Researcher: The target is a polyhydroxyalkanoic acid system protein from unclassified Bacteroidota.

Target sequence: MADVDITQPHAMSRANAKVAIERVAQDLEAQYGIPYHWDGDTLRFKGKGADGHLDVTDDAARLSIGLNFLLRNTVGADRIRREAEQMLEKHLAQEA

Starting nanobody sequence: EVQLVESGGGLVQAGGSLRLSCVASGISISDSLMAWYRQPPGNERDWVATILGRLKYYADSVKGRFTVSRDNAKNTLYLQMNSLEPEDTATYYCWDDDNEIWGQGTLVTVSS

In silico complex, binder last:
């Protein structure tokens, strides 16, 4: 089981949700060298201290993150989960 | 030679501020997962703050008072400590998780 598991609902099309998610991933790759790739509707990533994937469906994004020992035992999964939830909610908000 | 060297510690009155530096030599810390810890006299080493790129995390006891930052051009990690309290008295250490190395520590003493 991952250290962080989040399901964030969205009201976008799957394609638009993937675009929103990829814009964040591109920015993080460009600024911090966190590589990612798509495997169908799943975005996979591996960064320093954390790795995981995000599955995009027609109505939700499901994020799973594994943490290394430092992050698990200092910051903790609860804090990282809250940060990730806020990021997903912000970027998957579909407001007219 | 690979090392981390902390500096900036000293004696300060409660309510005061200090900025700690952690200068890396022989390695680059530009994209490292790094942390600050502190060890109060007679106690275990406690986590203070972690930095990973843009992401910064703080222990609840220091949130809002301490700020971690990194200057890649100077290969230096910083800890800005404001509104210091006597409970902040400790030896402060930096840790580079990528290279698995500790600094030697800098003593901060906060008097009431």
């Amino acid at each position: 089981m991952a250290d962080v598991d989040i399901t964030q609902p969205h009201a976008m099309s799957r394609a638009n949700a993937k675009v929103a998610i990829e814009r964040v991933a591109q920015d993080l790759e460009a600024q911090y060298g966190i590589p990612y790739h798509w495997d169908g509707d799943t975005l996979r990533f591996k960064g320093k201290g954390a790795d995981g994937h995000l599955d995009v469906t027609d109505d939700a994004a499901r994020l799973s993150i594994g943490l290394n020992f430092l992050l698990r035992n200092t910051v903790g999964a609860d804090r990282i989960r809250r940060e990730a939830e806020q990021m997903l909610e912000k970027h998957l908000a579909q407001e007219a | 030679e690979v090392q981390l060297v902390e500096s900036g510690g000293g004696l300060v009155q409660a309510g005061g501020s200090l900025r700690l530096s952690c200068v890396a030599s022989g390695i680059s810390i530009s994209d490292s997962l790094m942390a600050w810890y502190r060890q109060p006299p007679g106690n275990e080493r406690d986590w203070v703050a972690t930095i990973l790129g843009r992401l910064k995390y703080y222990a609840d006891s220091v949130k809002g008072r301490f700020t971690v930052s990194r200057d890649n051009a100077k290969n230096t990690l910083y800890l800005q400590m404001n509104s210091l309290e006597p409970e902040d008295t400790a030896t402060y250490y930096c840790w580079d998780d990528d290279n698995e190395i500790w600094g030697q520590g800098t003593l901060v003493t906060v008097s009431s």

Modeller: All structures and changes in binding discussed here are computed predictions, and none is confirmed by measurement.

Researcher: Numbering straight along each chain, the first step is S28T in the binder's CDR1. What does it do?

Modeller: It is predicted to leave binding about the same. Neither serine nor threonine keeps a lasting contact with the target here, so the added methyl group appears to have nothing to act on. The starting design remains the running best.

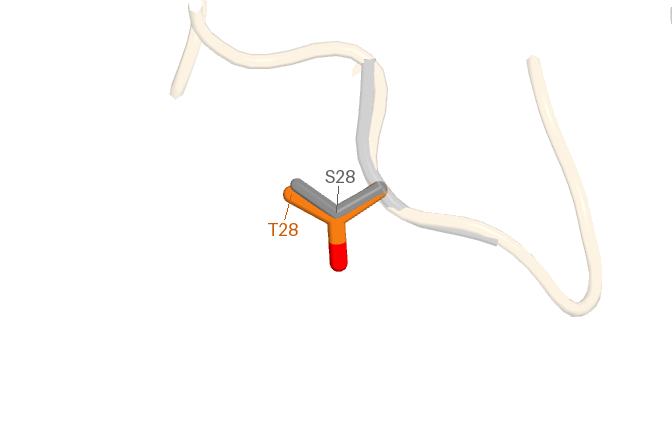
S28T with the old binder laid onto the new pose, the old side chain gray and the new one orange; target residues, blue in close-ups, are too distant to be drawn here. Throughout, dashed lines are the polar contacts of just the one model drawn; some don't hold up in repeat predictions, and the text doesn't count them.

Researcher: What about T50L, in CDR2?

Modeller: This replacement is predicted to improve binding. Threonine rests against the target's V75, whereas leucine reaches its L70 and L71. A longer, wholly nonpolar side chain probably suits these helical leucines because it can shield their surfaces from water without burying a hydroxyl. T50L enters the running best.

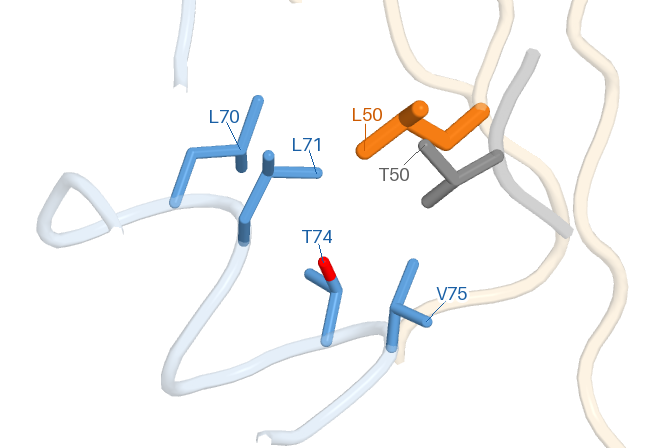
T50L with target residues L70, L71, T74 and V75.

Researcher: How does D97Y in CDR3 fare?

Modeller: It is expected to hurt. Tyrosine, like aspartate, hydrogen-bonds to the target's N68 and lies against its L70, so the local contacts don't explain the result. Elsewhere, the binder's framework residue Y37 loses touch with L70, which may mean the bulky ring disturbs the neighbouring fit. D97 stays.

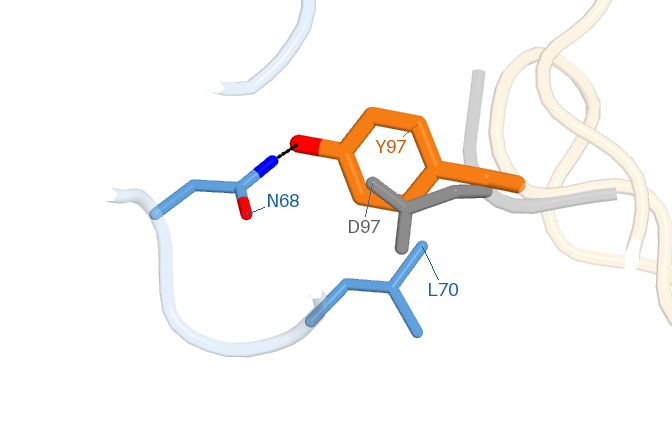
D97Y beside the target's N68 and L70.

Researcher: And Y57D, in CDR2?

Modeller: That design is predicted to bind worse. The tyrosine lies across the target's V75, R79 and E83 and hydrogen-bonds to E83, while aspartate only grazes T74 and V75. The binder's L50 and L52 find new contacts, but its Y37, L50 and L55 lose theirs with the target's L70, L71 and Y32, respectively. A short side chain likely cannot cover this helical surface as the ring does. The replacement is dropped.

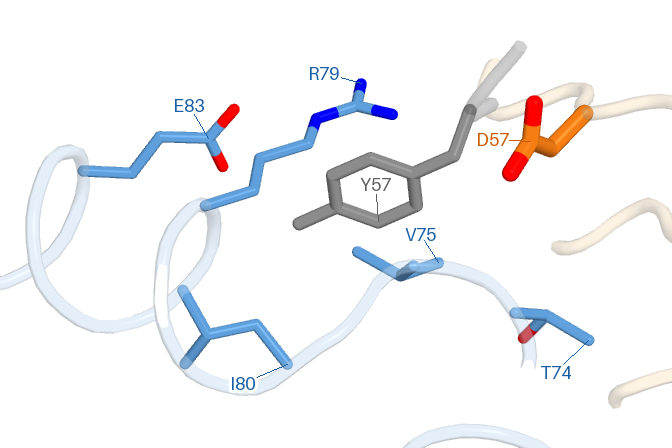
Y57D with the target's T74, V75, R79, I80 and E83.

Researcher: What happens with L33M in CDR1?

Modeller: Predicted binding hardly moves. In the running best, this leucine contacts the target's L70, and methionine touches both L70 and L71. The two side chains are hydrophobic and similar in size, so they seem to do much the same job despite methionine's longer reach. L33 is retained.

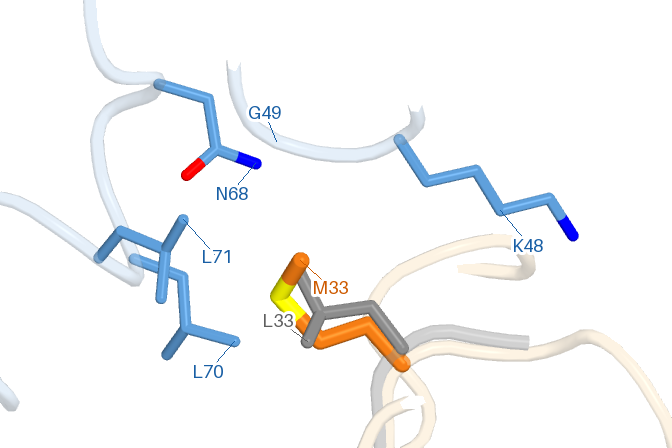
L33M among target residues K48, G49, N68, L70 and L71.

Researcher: Does L52E in CDR2 change anything?

Modeller: It is expected to make little difference. Leucine leans on K48 in a target loop. Glutamate keeps that contact and adds hydrogen bonds to the backbone of K48 and G49. Meanwhile, the binder's L33 gains contact with K48, and its D31 loses a backbone hydrogen bond to it. That loss and the cost of taking a carboxylate out of water may offset the new bonds. The running best is unchanged.

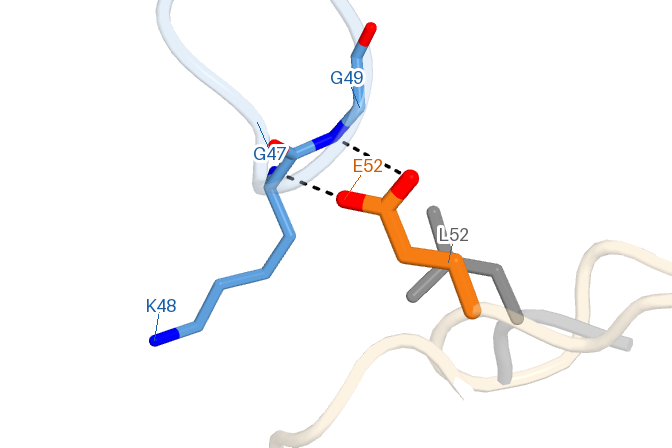
L52E next to the target's G47, K48 and G49.

Researcher: And L52W, at the same position?

Modeller: Tryptophan is expected to help. Where leucine meets only the target's K48, the larger ring fits against Y32, G49, A50 and L71, and the residue hydrogen-bonds to the K48 backbone. The binder's R54 also settles against the target's Q31, with a hydrogen bond between their backbones. Bridging the target's loop and helices, which neither leucine nor glutamate does, plausibly accounts for the gain. L52W joins T50L in the running best.

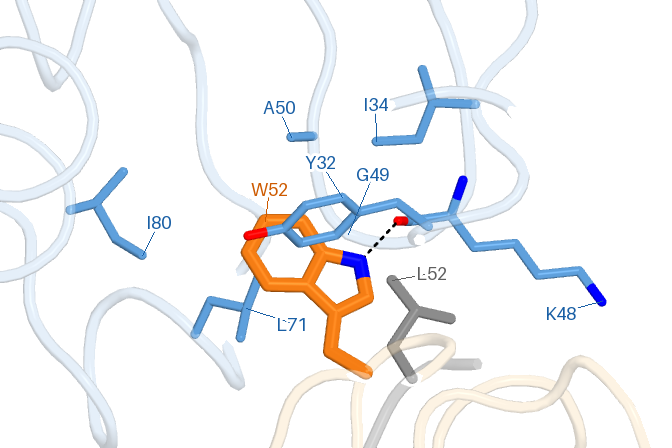
L52W with target residues Y32, I34, K48, G49, A50, L71 and I80.

Researcher: What does R54K in CDR2 do?

Modeller: The design is predicted to bind about as well as before. Lysine keeps the main-chain hydrogen bond to the target's Q31 but lacks arginine's packing against that residue, and the binder's W52 picks up the target's I34. A bond between backbones needs no particular side chain, which may explain the tolerance. R54 stays.

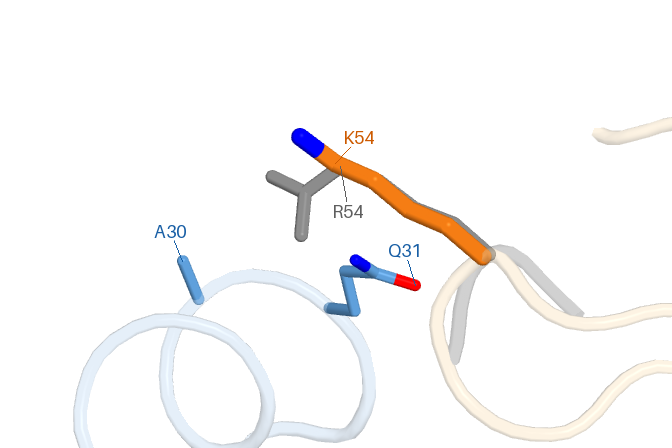
R54K near the target's A30 and Q31.

Researcher: How about Y57N in CDR2?

Modeller: It is predicted to impair binding severely. Asparagine still touches the target's V75 and forms hydrogen bonds to R79 and the T74 backbone, but tyrosine's packing on R79 and E83 and its bond to E83 disappear. The binder also shifts on the target, with its L50 and W52 gaining contacts while its D31, W47 and L50 lose their links to K48, V75 and L70, respectively. Taken with Y57D, this suggests that a small polar group cannot stand in for the ring, even when it finds hydrogen bonds. Y57 is kept.

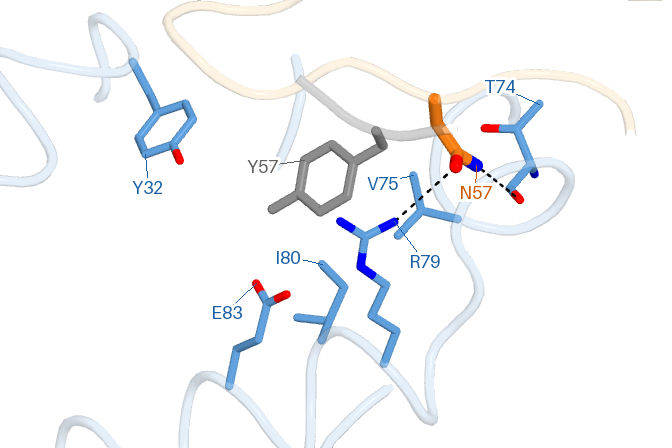
Y57N with the target's Y32, T74, V75, R79, I80 and E83.

Researcher: What comes of G53R, also in CDR2?

Modeller: No real change in binding is expected. Glycine only brushes the target's Q31 and Y32, and arginine forms a hydrogen bond to the backbone of its G33. Around it, the binder's L33 trades the target's L71 for K48, and W52 gains I34 and G47 while giving up Y32 and its bond to the K48 backbone. These exchanges appear to cancel, and the replacement is not carried forward.

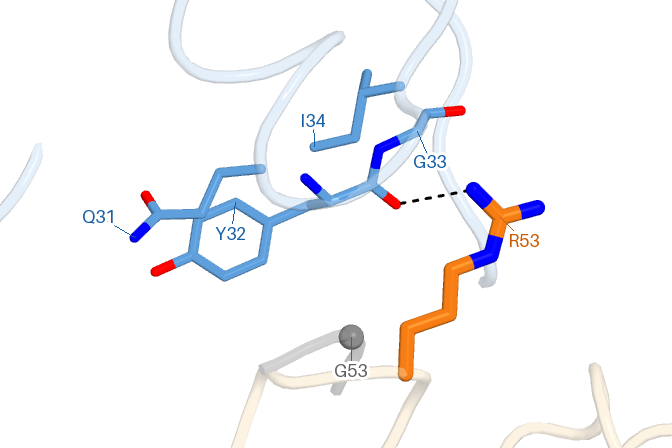
G53R alongside target residues Q31, Y32, G33 and I34.

Researcher: What is the result of L33A in CDR1?

Modeller: The design is predicted to bind far worse. Leucine sits against the target's L70 and L71 in the running best. With alanine, the binder cannot be placed reliably on the target, so there are no trustworthy new contacts to describe. A methyl group is presumably too short to cover those leucines. The running best keeps L33.

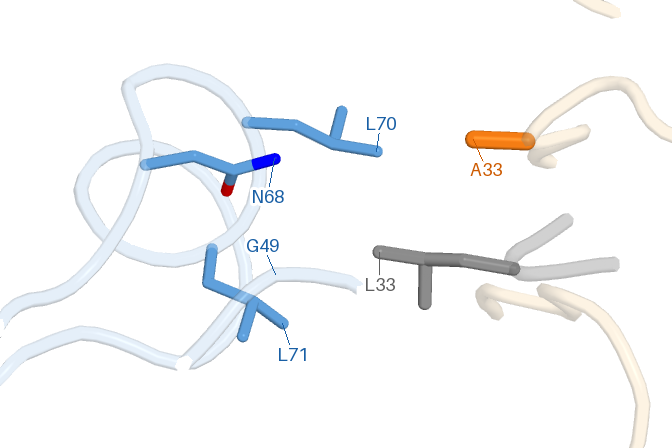
L33A with the target's G49, N68, L70 and L71.

Researcher: And L33S?

Modeller: Serine is also expected to hurt a great deal. It merely skims the target's K48 and L70, in place of leucine's close fit with L70 and L71. The binder's L50 also parts from L71 and V75, and its W95 from L70. Since methionine is tolerated and both small residues fare badly, position 33 seems to need hydrophobic bulk, perhaps to support its neighbours' packing too. L33 stays.

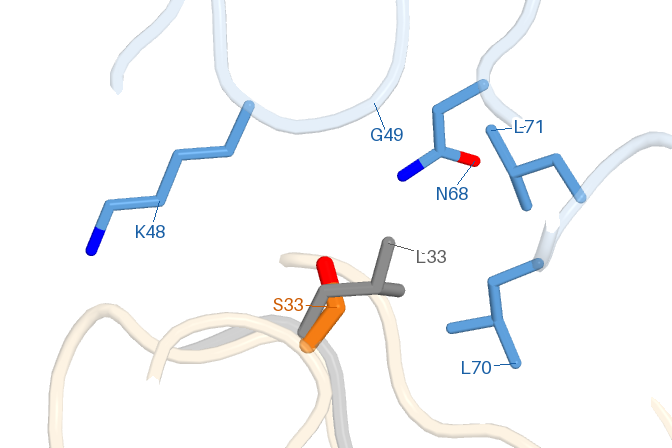
L33S among the target's K48, G49, N68, L70 and L71.

Researcher: In CDR3, what does W95L do?

Modeller: It is predicted to be roughly neutral. Tryptophan and leucine both press against the target's L70, so a smaller hydrophobic side chain appears sufficient for that contact. With no clear advantage to the replacement, W95 remains.

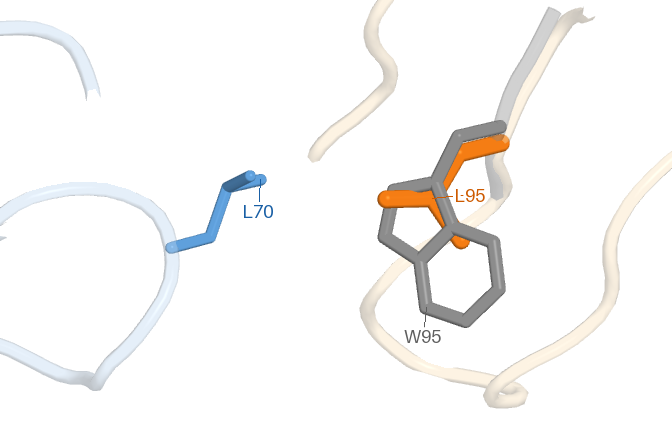
W95L beside the target's L70.

Researcher: How does L50R in CDR2 turn out?

Modeller: Arginine is predicted to impair binding greatly. Leucine here now nestles among the target's L70, L71 and V75, whereas the arginine design yields no dependable arrangement of the complex. Its contacts are therefore unknown, but a long, charged side chain would probably be costly to bury in such a nonpolar patch. L50 is retained.

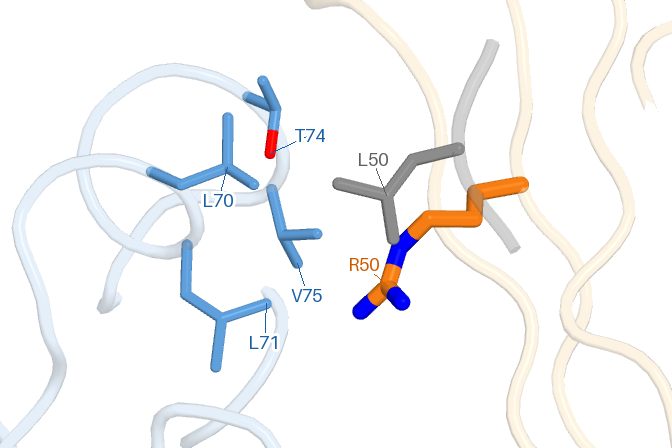
L50R with target residues L70, L71, T74 and V75.

Researcher: What about L55Q, further along CDR2?

Modeller: This design is predicted to bind far better. Leucine touches only the target's Y32. Glutamine preserves that contact, extends to Q31 and hydrogen-bonds to it, while the binder's W52 gains the target's I34. The likely reason is that this part of the target helix is partly polar: glutamine's methylene groups can still pack, and its amide offers a hydrogen bond that leucine's side chain cannot. L55Q joins T50L and L52W in the running best.

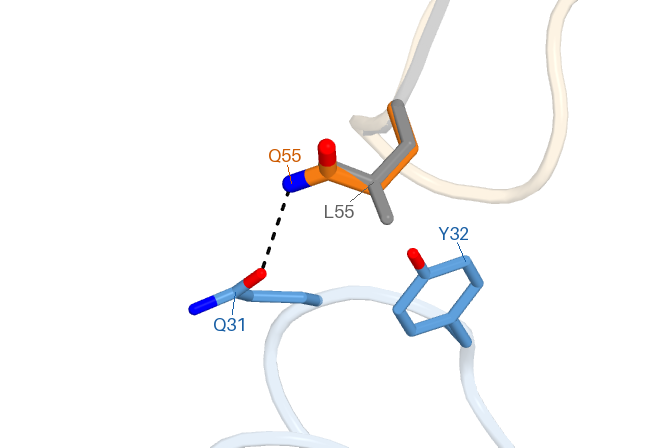
L55Q next to the target's Q31 and Y32.

Researcher: What happens with L50P in CDR2?

Modeller: Proline is expected to hurt. It contacts the target's T74 instead of leucine's partners L70, L71 and V75. The binder's W47 gains a hydrogen bond to the target's N73 backbone but loses V75, its W52 trades I34 for I80, and its Y37 loses L70. Together with threonine and arginine, this suggests that position 50 needs both reach and nonpolar character. Proline's constrained backbone may add to the problem. The replacement is set aside.

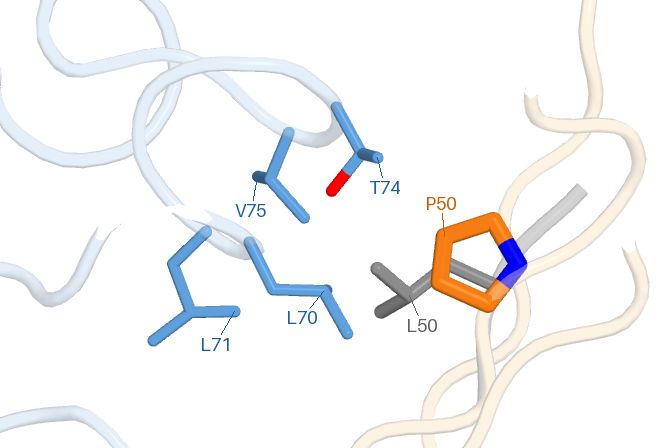
L50P with the target's L70, L71, T74 and V75.

Researcher: How does R54K fare now that the binder carries Q55?

Modeller: Again, predicted binding is about level. The backbone hydrogen bond with the target's Q31 survives, while the packing against Q31 goes, as does the contact between the binder's L50 and the target's V75. Those losses seem to matter little here, and the running best keeps arginine.

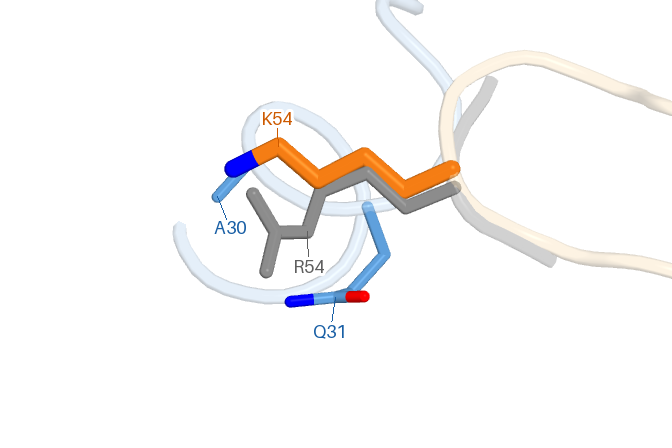
R54K with target residues A30 and Q31.

Researcher: And D31K, in the binder's CDR1?

Modeller: It is expected neither to help nor to hurt appreciably. Aspartate has a backbone hydrogen bond with the target's K48, while lysine makes only glancing contact with it. As both losing the bond and reversing the charge are tolerated, this position probably contributes little. D31 stays.

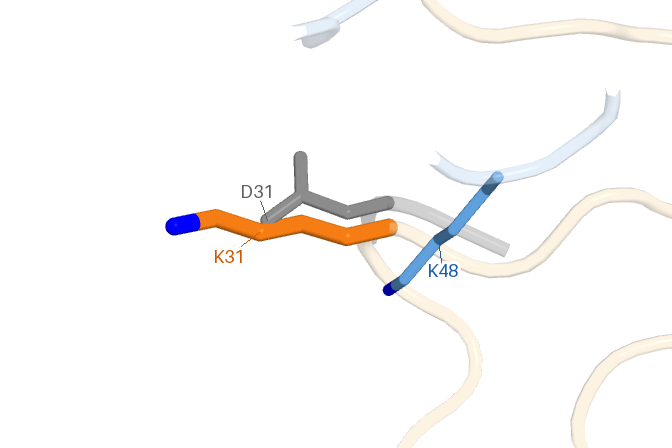
D31K near the target's K48.

Researcher: What does D98E in CDR3 do?

Modeller: The design is predicted to bind much as before. Aspartate lies against the target's K48 and forms a salt bridge with it. Glutamate loses the packing but keeps the bridge, so the charge pairing seems to accommodate either length. D98 is kept.

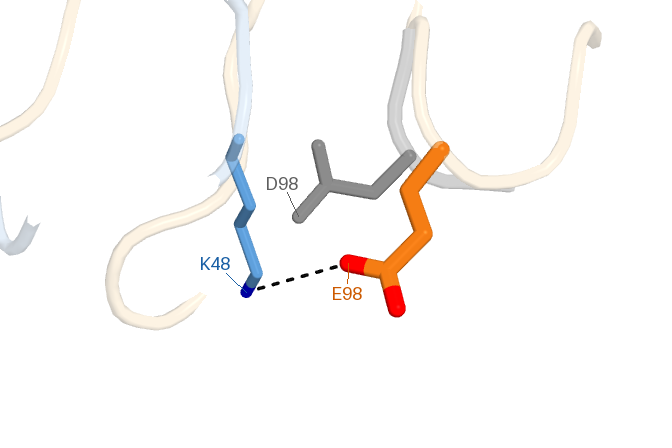
D98E beside the target's K48.

Researcher: Which design is best overall?

Modeller: The one carrying T50L, L52W and L55Q, all in CDR2. It is predicted to bind far better than the starting nanobody, and its interface is modelled with confidence.

Final sequence: EVQLVESGGGLVQAGGSLRLSCVASGISISDSLMAWYRQPPGNERDWVALIWGRQKYYADSVKGRFTVSRDNAKNTLYLQMNSLEPEDTATYYCWDDDNEIWGQGTLVTVSS

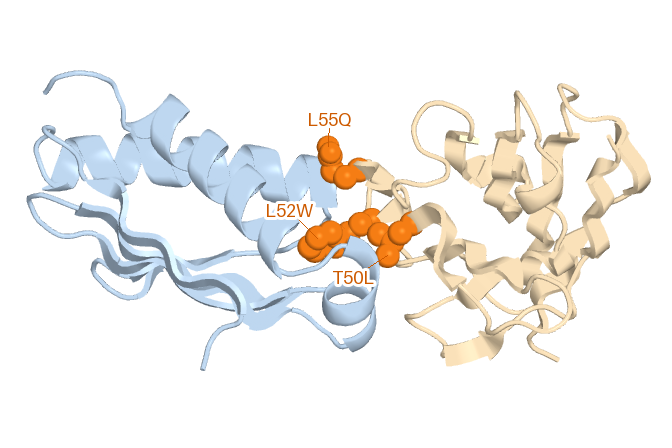
The whole final complex, with the target pale blue, the binder pale orange and the side chains that differ from the start as orange spheres.

Researcher: So what does this target want from a binder?

Modeller: The predictions favor hydrophobic cover for the target's L70, L71 and V75. On the binder, that means leucine at 50 and leucine or methionine at 33, with tryptophan or leucine at 95 and the framework's Y37 and W47 alongside. They also favor large aromatic residues beside that patch: W52 to span the target's K48 loop and nearby helices, and Y57 to lie on the target's V75 and E83 and hydrogen-bond to its Y32 and E83.

Among polar contacts, they favor glutamine at binder position 55, facing the target's Q31. Either acidic residue serves at 98, opposite the target's K48. The binder's D60 also forms a salt bridge with the target's R79, though no step tests its importance. Binder positions 28, 31, 53 and 54 tolerate the replacements tried without benefiting from them.

The predictions argue against small residues at 33, arginine or proline at 50, short polar residues at 57 and tyrosine at 97. Added hydrogen bonds are not enough on their own, as L52E, G53R and Y57N suggest. The favored replacements enlarge the packed surface and match its chemistry, nonpolar against the target's leucines and hydrogen-bonding where it offers a polar partner.